Interviewer: The starting design is an antibody Fv against a Gfo/Idh/MocA-like oxidoreductase N-terminal domain-containing protein from Pseudomonadota.

The target sequence is: MKKINVAIVGSGYSTRIFHVPFFKNDHRFNVIKFFERSTTRALAWFPNIDIVSNFEKLLTDEVDLIVISQ

The starting heavy and light chains are: VH: EVQLVQSGAEVKKPGASVKVSCKASGYDFTVRPTHWVRQAPGQGLEWIGGILPALGIIKYRQKFQGRVTMTADTSTSTVYMELSSLRSEDTAVYYCARVRYAVIFGDIDATFDVWGQGTLVTVSS VL: DVQVTQSPSSLSASVGDRVTITCRSSQSIINPFGKLLLSWYLHKPGKAPQLLIYEASNRASGVPDRFSGSGSGTDFTLTISSLQPEDFATYYCMQGYSGSYTFGQGTKVEIK

The two are predicted to dock like this:
């Protein structure tokens, strides 16, 4: 089955504790992008992840689901 | 080609229910929310609610809470909106529309990029 | 709920005219990432609405360059730089803040 391509916005506490474990441990999802304004924290969880610092670069046809974290 | 095709016009009596279908093609409708918007005669556009089938997330405008039910059938790629306890003021053209991208766990808008052709529902004695 | 109010309710203009429609929200509709949660739609009788502008200023795919949007927090503008015969329609703004969507009452644009 084709996986659901996920982009995650933000790399704070909620992302680390809730969103990363949820999407990483569920085979339905493939996390393909992160938005981080000025950091690269996502590399700790996804070593080769595409990190964008411009929100519009998240909005591509390959992204199915955007997860917002504060 | 991305399309939303709706069921045909309906005529109903007050107190009845109507169930309008919206068949999606050309994309995976389970990961893109489908919303419903209506326009009563002489009025503007009014949002009713929406559904994200993959996660079972449903949201209704408070005005319609308790009268509207939205469901999805993945085998036919179809979203349904059922409105019960119909009144004459529910006479409207009902549109389904696709949200440009699915968003969860946050405060973000929907942008309706693809629309169905509309379904006229007439409620009259 | 956030309310949006359009002005004017209707207008008449000639082909080639610049047309400006405004939309005002009852509160700021900017999200934490600086995105303005306002879109513009075109609606002709007997047809489905069509997305023109998203996030206040971005043209949707296939929308001609004569359409542009701008705005800040609560005050938003749709501009048609040179009105064409196919542009007669009713125009709606919509806010999408907090997952609840509200349309303006509409602006009917008539060609003289």
């Amino acid at each position: 089955m084709k996986k659901i391509n996920v982009a995650i916005v933000g790399s704070g506490y909620s992302t680390r504790i809730f969103h990363v474990p949820f999407f990483k441990n569920d085979h339905r999802f493939n996390v393909i992008k992160f938005f981080e304004r000025s950091t690269t924290r996502a590399l700790a969880w996804f070593p080769n992840i595409d990190i964008v610092s411009n929100f519009e670069k998240l909005l591509t046809d390959e992204v199915d689901l955007i997860v917002i974290s504060q | 080609e991305v399309q939303l095709v709706q069921s045909g016009a309906e005529v109903k009596k007050p107190g009845a229910s109507v169930k309008v279908s919206c068949k999606a093609s050309g994309y995976d409708f389970t990961v893109r929310p489908t919303h419903w918007v209506r326009q009563a005669p002489g009025q503007g556009l009014e949002w009713i609610g929406g559904i994200l089938p993959a996660l079972g997330i449903i949201k209704y405008r408070q005005k319609f809470q308790g009268r509207v039910t939205m469901t999805a059938d993945t085998s036919t790629s179809t979203v349904y909106m059922e409105l019960s306890s119909l009144r004459s003021e529910d006479t409207a053209v009902y549109y389904c529309a696709r949200v440009r991208y699915a968003v969860i766990f946050g405060d973000i808008d929907a942008t309706f990029d693809v629309w169905g052709q509309g379904t006229l529902v007439t409620v009259s004695s | 709920d956030v309310q949006v109010t359009q002005s004017p309710s209707s207008l008449s203009a000639s082909v080639g005219d610049r047309v400006t429609i405004t939309c005002r929200s009852s509160q700021s509709i900017i999200n934490p990432f600086g995105k303005l949660l306002l879109s513009w739609y075109l609606h002709k009788p007997g047809k489905a609405p069509q997305l023109l502008i998203y996030e206040a200023s971005n043209r949707a795919s296939g929308v001609p360059d004569r359409f542009s949007g701008s705005g800040s927090g609560t005050d938003f503008t749709l501009t048609i730089s040179s009105l064409q015969p196919e542009d007669f329609a009713t125009y709606y703004c919509m806010q999408g803040y907090s997952g609840s969507y509200t349309f303006g009452q509409g602006t009917k644009v008539e060609i003289k």

How does the design sit?

Designer: All structures and outcomes here are computed predictions, so real binding may differ. Numbering runs sequentially along each chain.

CDR-H3 lies along a target strand, with backbone hydrogen bonds from heavy A102 to target I66 and from heavy I104 to target I66 and I68. Heavy Y101 through F105 pack against this mostly hydrophobic region, while heavy V31 touches target I4 and D64. Light F33 rests on target V9, F35 and I68. Light K35 forms a salt bridge with target E56, which also lies near the like-charged light E55.

Interviewer: How does heavy V31F/F105W alter recognition of the target?

Designer: Predicted recognition worsens. Heavy V31 sits against target I4 and D64, and heavy F105 against target H19 and V67, but with both enlarged the binder has no reliable placement. Crowding is plausible, though neither swap can be singled out. The start remains the running best.

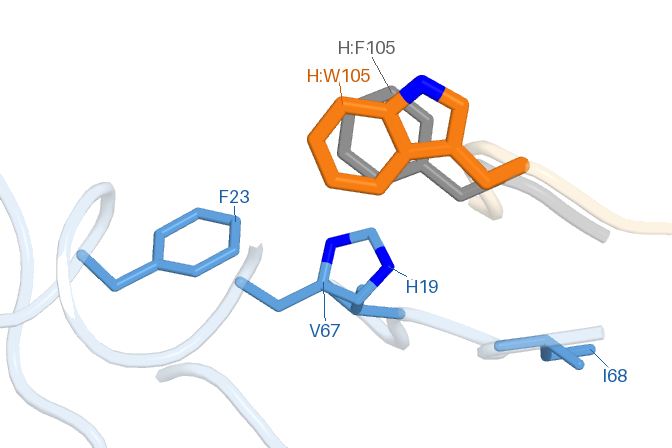
Heavy F105W beside target H19, F23, V67 and I68, with the old side chain gray, the new one orange and target residues blue. Here and below, any dashes link polar atoms that lie close in one sampled model; a bond that most other predictions lack is treated as absent in the text.

Interviewer: Describe how the heavy Y101R variant binds compared with the running best.

Designer: It is predicted to bind about equally well, and is not kept. Arginine packs against target L59 and I66 as tyrosine does, perhaps because its hydrocarbon stem substitutes for the ring. Heavy A54 gains a backbone hydrogen bond to target R28, and heavy V103 reaches target I66, without net benefit.

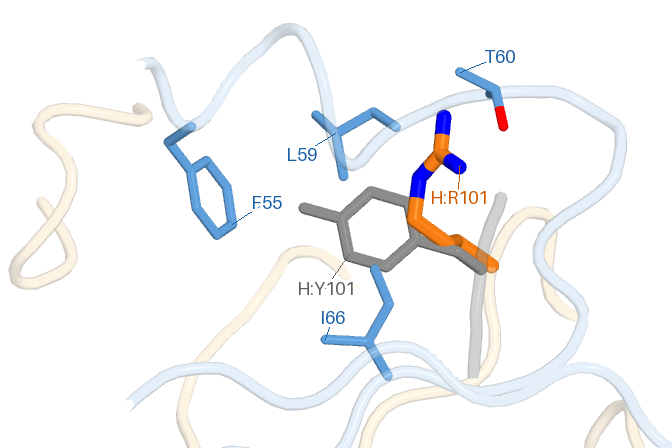
Heavy Y101R with target F55, L59, T60 and I66.

Interviewer: Suppose heavy A102S/I104A were present. Would this be a poorer binder?

Designer: No, it is predicted to be better, and becomes the running best. Serine keeps alanine's contacts and adds a hydrogen bond to the backbone of target D64. Heavy A104 gives up isoleucine's packing on target L65 and V67 but retains both backbone bonds.

Elsewhere, heavy A54 bonds to target R28, heavy L55 meets target F23 and heavy I108 meets target I68, while heavy Y101 leaves target I66 and light F33 leaves target I68. The binder seems to resettle, and either swap could be responsible.

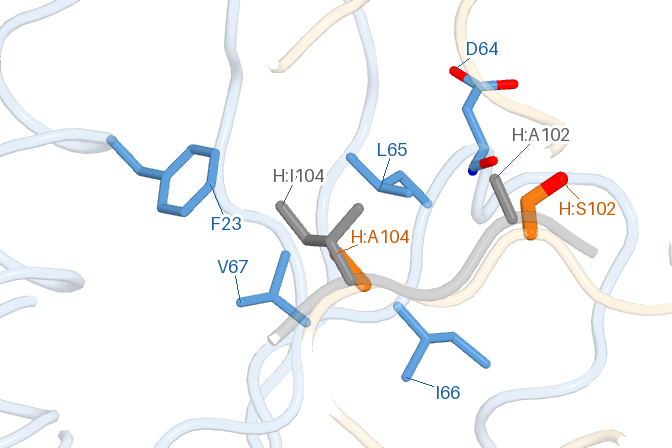
Heavy A102S/I104A with target F23 and D64 through V67.

Interviewer: What does heavy L55G do to recognition?

Designer: It becomes far worse in the prediction. This CDR-H2 leucine nestles against target F22, F23 and F29. Glycine offers that aromatic cluster no side chain, and no dependable pose emerges. Leucine is probably a hydrophobic anchor, although glycine may also loosen the loop.

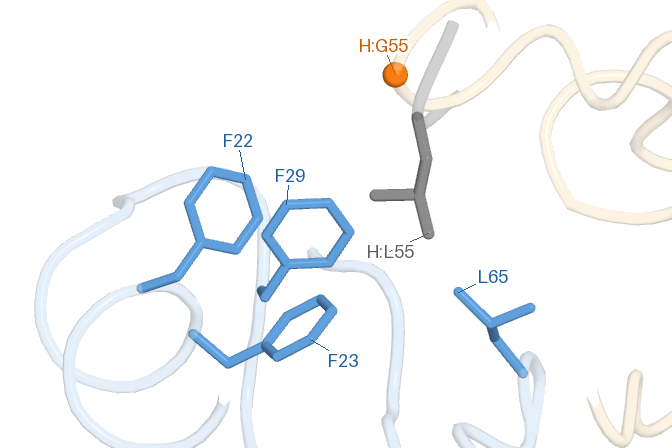
Heavy L55G, overlaid on the earlier design's pose, with target F22, F23, F29 and L65.

Interviewer: How does heavy L55R/V103E bind compared with the running best?

Designer: Much more weakly, by prediction. Charges replace heavy L55 on the target's phenylalanines and heavy V103 on target I68, and the binder's position becomes uncertain. Burying charge against nonpolar surfaces is costly, which may explain the result, but each swap's share is unknown.

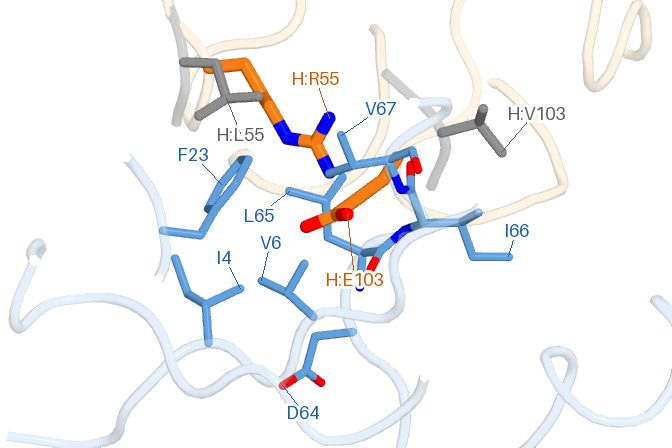
Heavy L55R/V103E, overlaid on the earlier design's pose, with target I4, F23, L65 and I66.

Interviewer: Would heavy V103Y make it a poorer binder?

Designer: No, it is expected to be about as good, so valine stays. Valine contacts target I68, whereas tyrosine contacts target I66, which heavy I108 now also reaches. This looks like an even trade of hydrophobic packing along the strand.

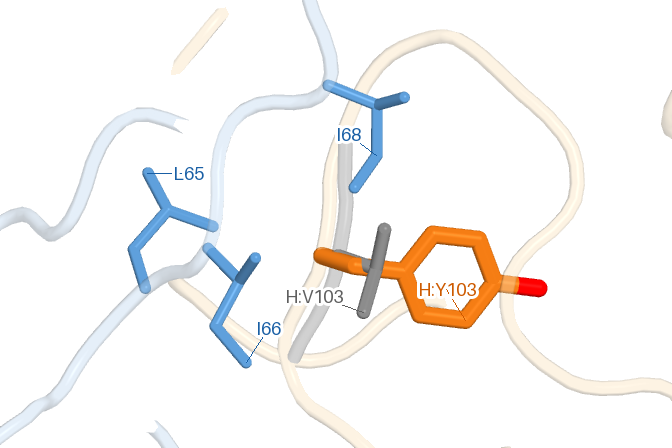
Heavy V103Y with target L65, I66 and I68.

Interviewer: How does heavy A104D alter recognition?

Designer: Predicted recognition is essentially unchanged, and alanine stays. Aspartate keeps the backbone bond with target I66, hydrogen-bonds to the backbone of target I68 and packs against target V67 and I68. Heavy V31 and L52 gain contact with target L65, but heavy S102 loses it, and heavy F105 leaves target H19 and V67. The gains and losses may cancel.

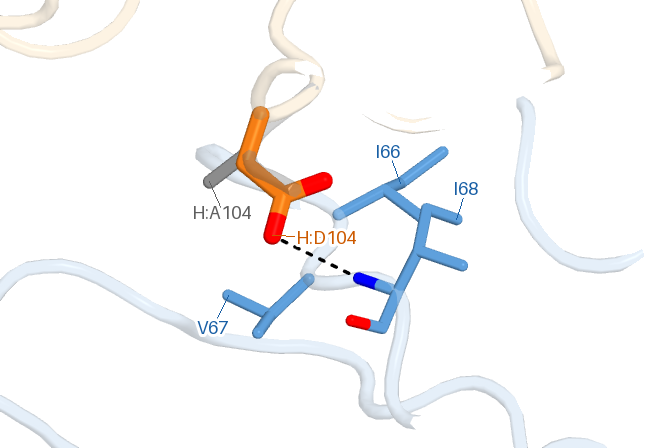
Heavy A104D with target I66, V67 and I68.

Interviewer: Describe how heavy G106F binds relative to the running best.

Designer: Its modelled binding is weaker. Glycine only grazes target I68, and phenylalanine finds no lasting partner. Although heavy A104 gains packing on target V67, it loses its backbone bond with target I68, and heavy V103 loses that residue too. Glycine may permit a loop shape that keeps this end of the strand paired.

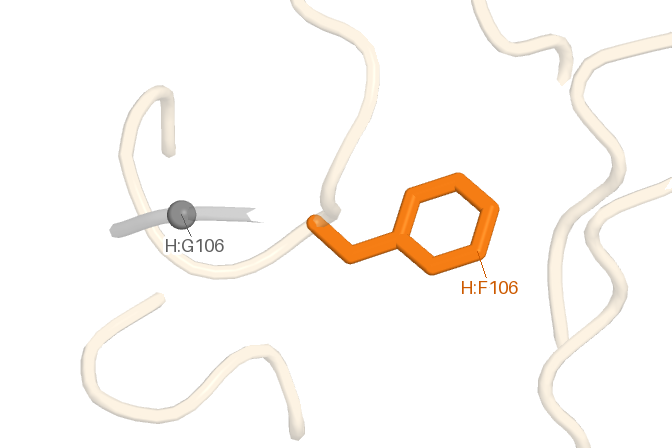
Heavy G106F, with the old binder overlaid on the new pose and no target residue near enough to draw.

Interviewer: Suppose heavy A104W were present. Would binding suffer?

Designer: Yes, the prediction is a poorer binder. Alanine's backbone pairs with target I66 and I68, whereas the tryptophan variant cannot be placed with confidence. Since aspartate is tolerated, the likely difficulty is fitting such a large ring beside the strand.

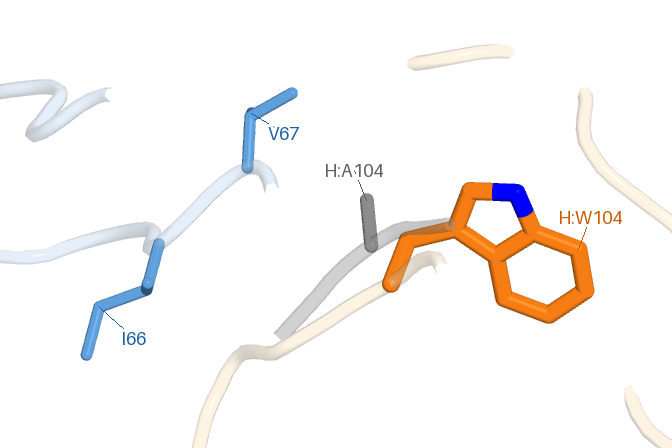
Heavy A104W with target I66 and V67.

Interviewer: How does heavy S102A/A104V change recognition?

Designer: Computed recognition worsens. Removing the serine hydroxyl removes its bond to the backbone of target D64, while valine keeps the strand pairing and adds packing on target V67. This pair resembles the starting alanine and isoleucine, and again the roles of the hydroxyl and the branched side chain cannot be separated.

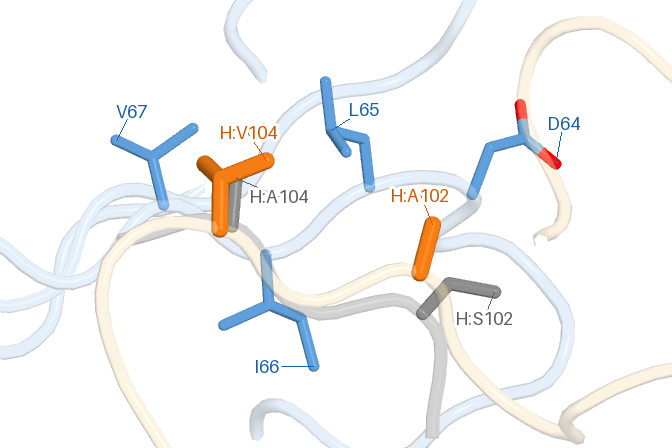
Heavy S102A/A104V with target D64, L65, I66 and V67.

Interviewer: How does heavy V103M/G106Q compare with the running best?

Designer: It is predicted to bind more weakly. Methionine adds target I66 to valine's contact with target I68. Glutamine, where glycine scarcely reaches the target, packs against target I68 and Q70 and hydrogen-bonds to the latter. These added contacts do not explain the decline. Losing glycine's flexibility would fit the heavy G106F result, but methionine may contribute.

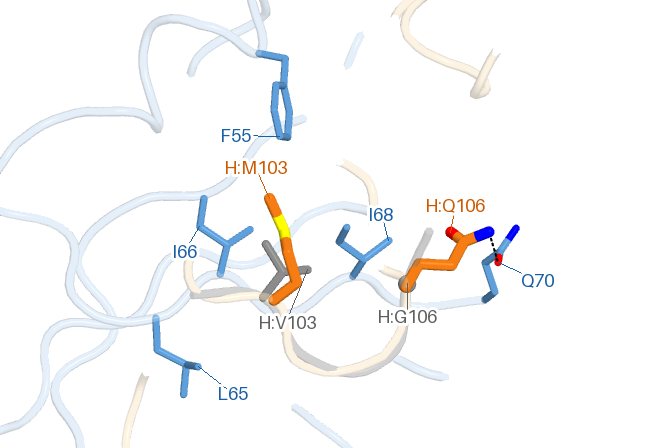
Heavy V103M/G106Q with target F55, I66, I68 and Q70.

Interviewer: With heavy A54V, would the binder be poorer?

Designer: No, it is modelled as better, and becomes the running best. Valine preserves alanine's backbone hydrogen bond to target R28 and adds packing against target F29. Its extra methyl groups probably extend the hydrophobic patch beside heavy L55.

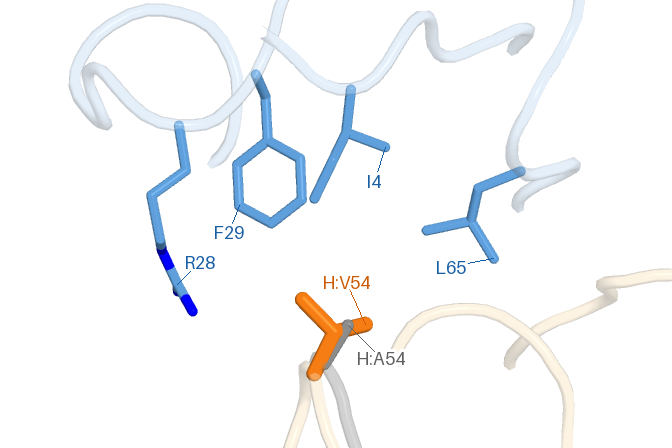
Heavy A54V with target I4, R28, F29 and L65.

Interviewer: How does heavy V54Q affect recognition?

Designer: Predicted recognition worsens sharply. Glutamine keeps valine's contacts, adds packing on target I4 and R28, and makes another hydrogen bond to that arginine. The contacts alone do not account for the drop. One possibility is that its polar amide sheds water at too great a cost beside target I4 and F29.

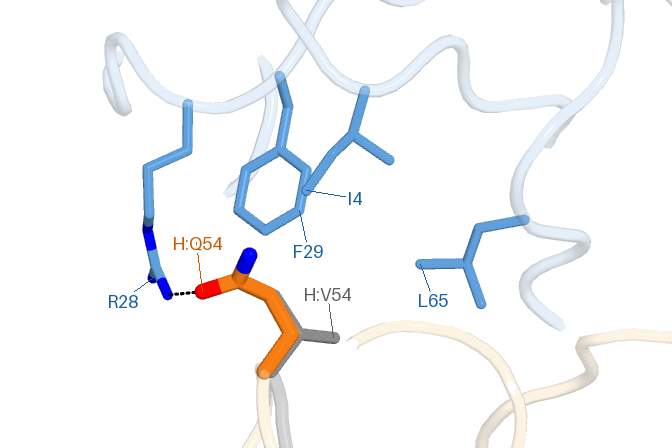
Heavy V54Q with target I4, R28, F29 and L65.

Interviewer: Describe how heavy Y101L binds compared with the running best.

Designer: It is predicted to bind more tightly, and is carried forward. Leucine touches target L59, as tyrosine does. Heavy V103 gains target I66 and heavy F105 gains target I68, so a compact aliphatic side chain may help the loop settle. Heavy S102 loses its bond to target D64, suggesting that bond is dispensable.

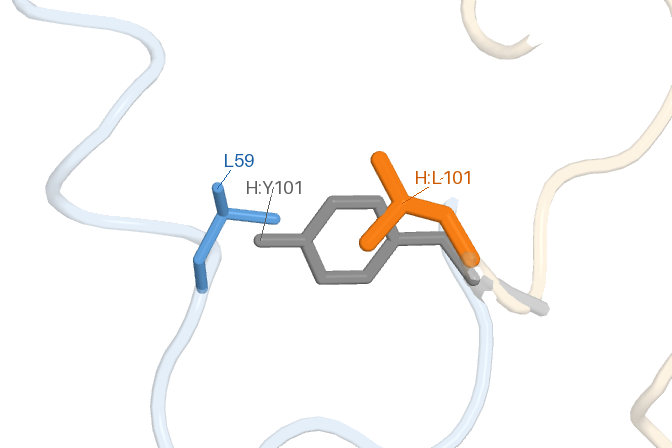
Heavy Y101L with target L59.

Interviewer: Suppose heavy S102E were present. Would that be a poorer binder?

Designer: Yes, a far poorer one in the prediction. Glutamate retains serine's packing on target L65 and backbone bond with target I66, but also presses against target D64. Repulsion between the two carboxylates is a likely cause.

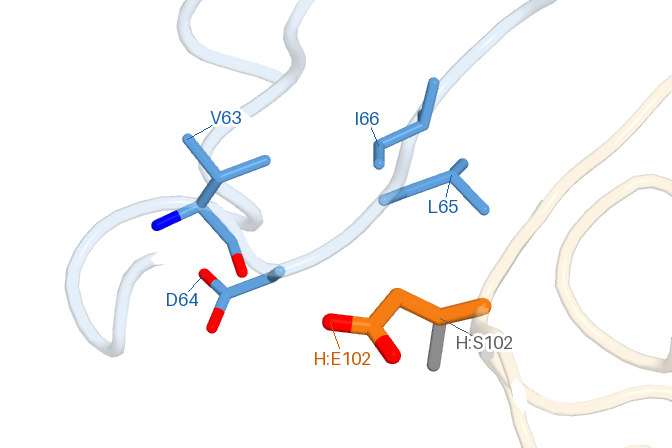
Heavy S102E with target V63, D64, L65 and I66.

Interviewer: Which design comes out best overall?

Designer: The one carrying heavy A54V/Y101L/A102S/I104A. It is predicted to be far better than the start, with moderate confidence in its interface.

Its chains are: VH: EVQLVQSGAEVKKPGASVKVSCKASGYDFTVRPTHWVRQAPGQGLEWIGGILPVLGIIKYRQKFQGRVTMTADTSTSTVYMELSSLRSEDTAVYYCARVRLSVAFGDIDATFDVWGQGTLVTVSS VL: DVQVTQSPSSLSASVGDRVTITCRSSQSIINPFGKLLLSWYLHKPGKAPQLLIYEASNRASGVPDRFSGSGSGTDFTLTISSLQPEDFATYYCMQGYSGSYTFGQGTKVEIK

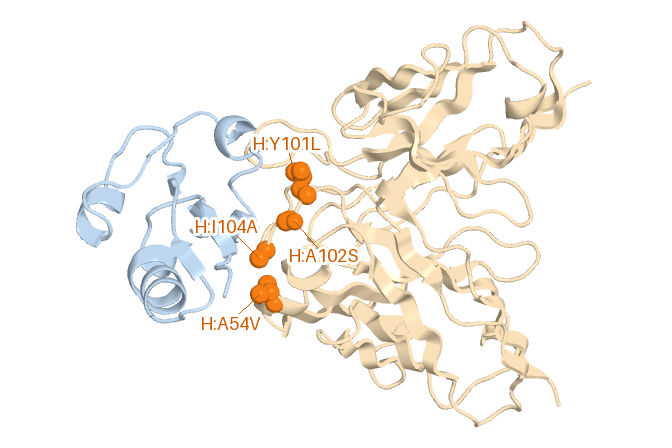
The whole complex, with the target pale blue, the binder pale orange and the heavy A54V/Y101L/A102S/I104A side chains as orange spheres.

Interviewer: What does this target want from a binder?

Designer: The predictions favor backbone pairing surrounded by hydrophobic packing. Heavy S102 and A104, favored as a pair, bond along target I66 and I68. Around them, leucine suits heavy 101 against target L59, valine or tyrosine serves at heavy 103, and glycine is preferred at heavy 106. In CDR-H2, aliphatic heavy V54 and L55 cover target F29, F22 and F23.

Heavy V31, F105 and I108 and light F33 add nonpolar contacts, light P32 makes a backbone bond to target R37, and light K35 pairs with target E56, though no variant isolates these positions.

The predictions argue against removing the heavy L55 side chain, and against glutamine at heavy 54, glutamate at heavy 102, tryptophan at heavy 104 or bulk at heavy 106. They also disfavor charging heavy 55 and 103 together, or enlarging heavy 31 and 105 together. Extra contacts alone do not ensure improvement, and the favored swaps all bring in small or medium, uncharged side chains.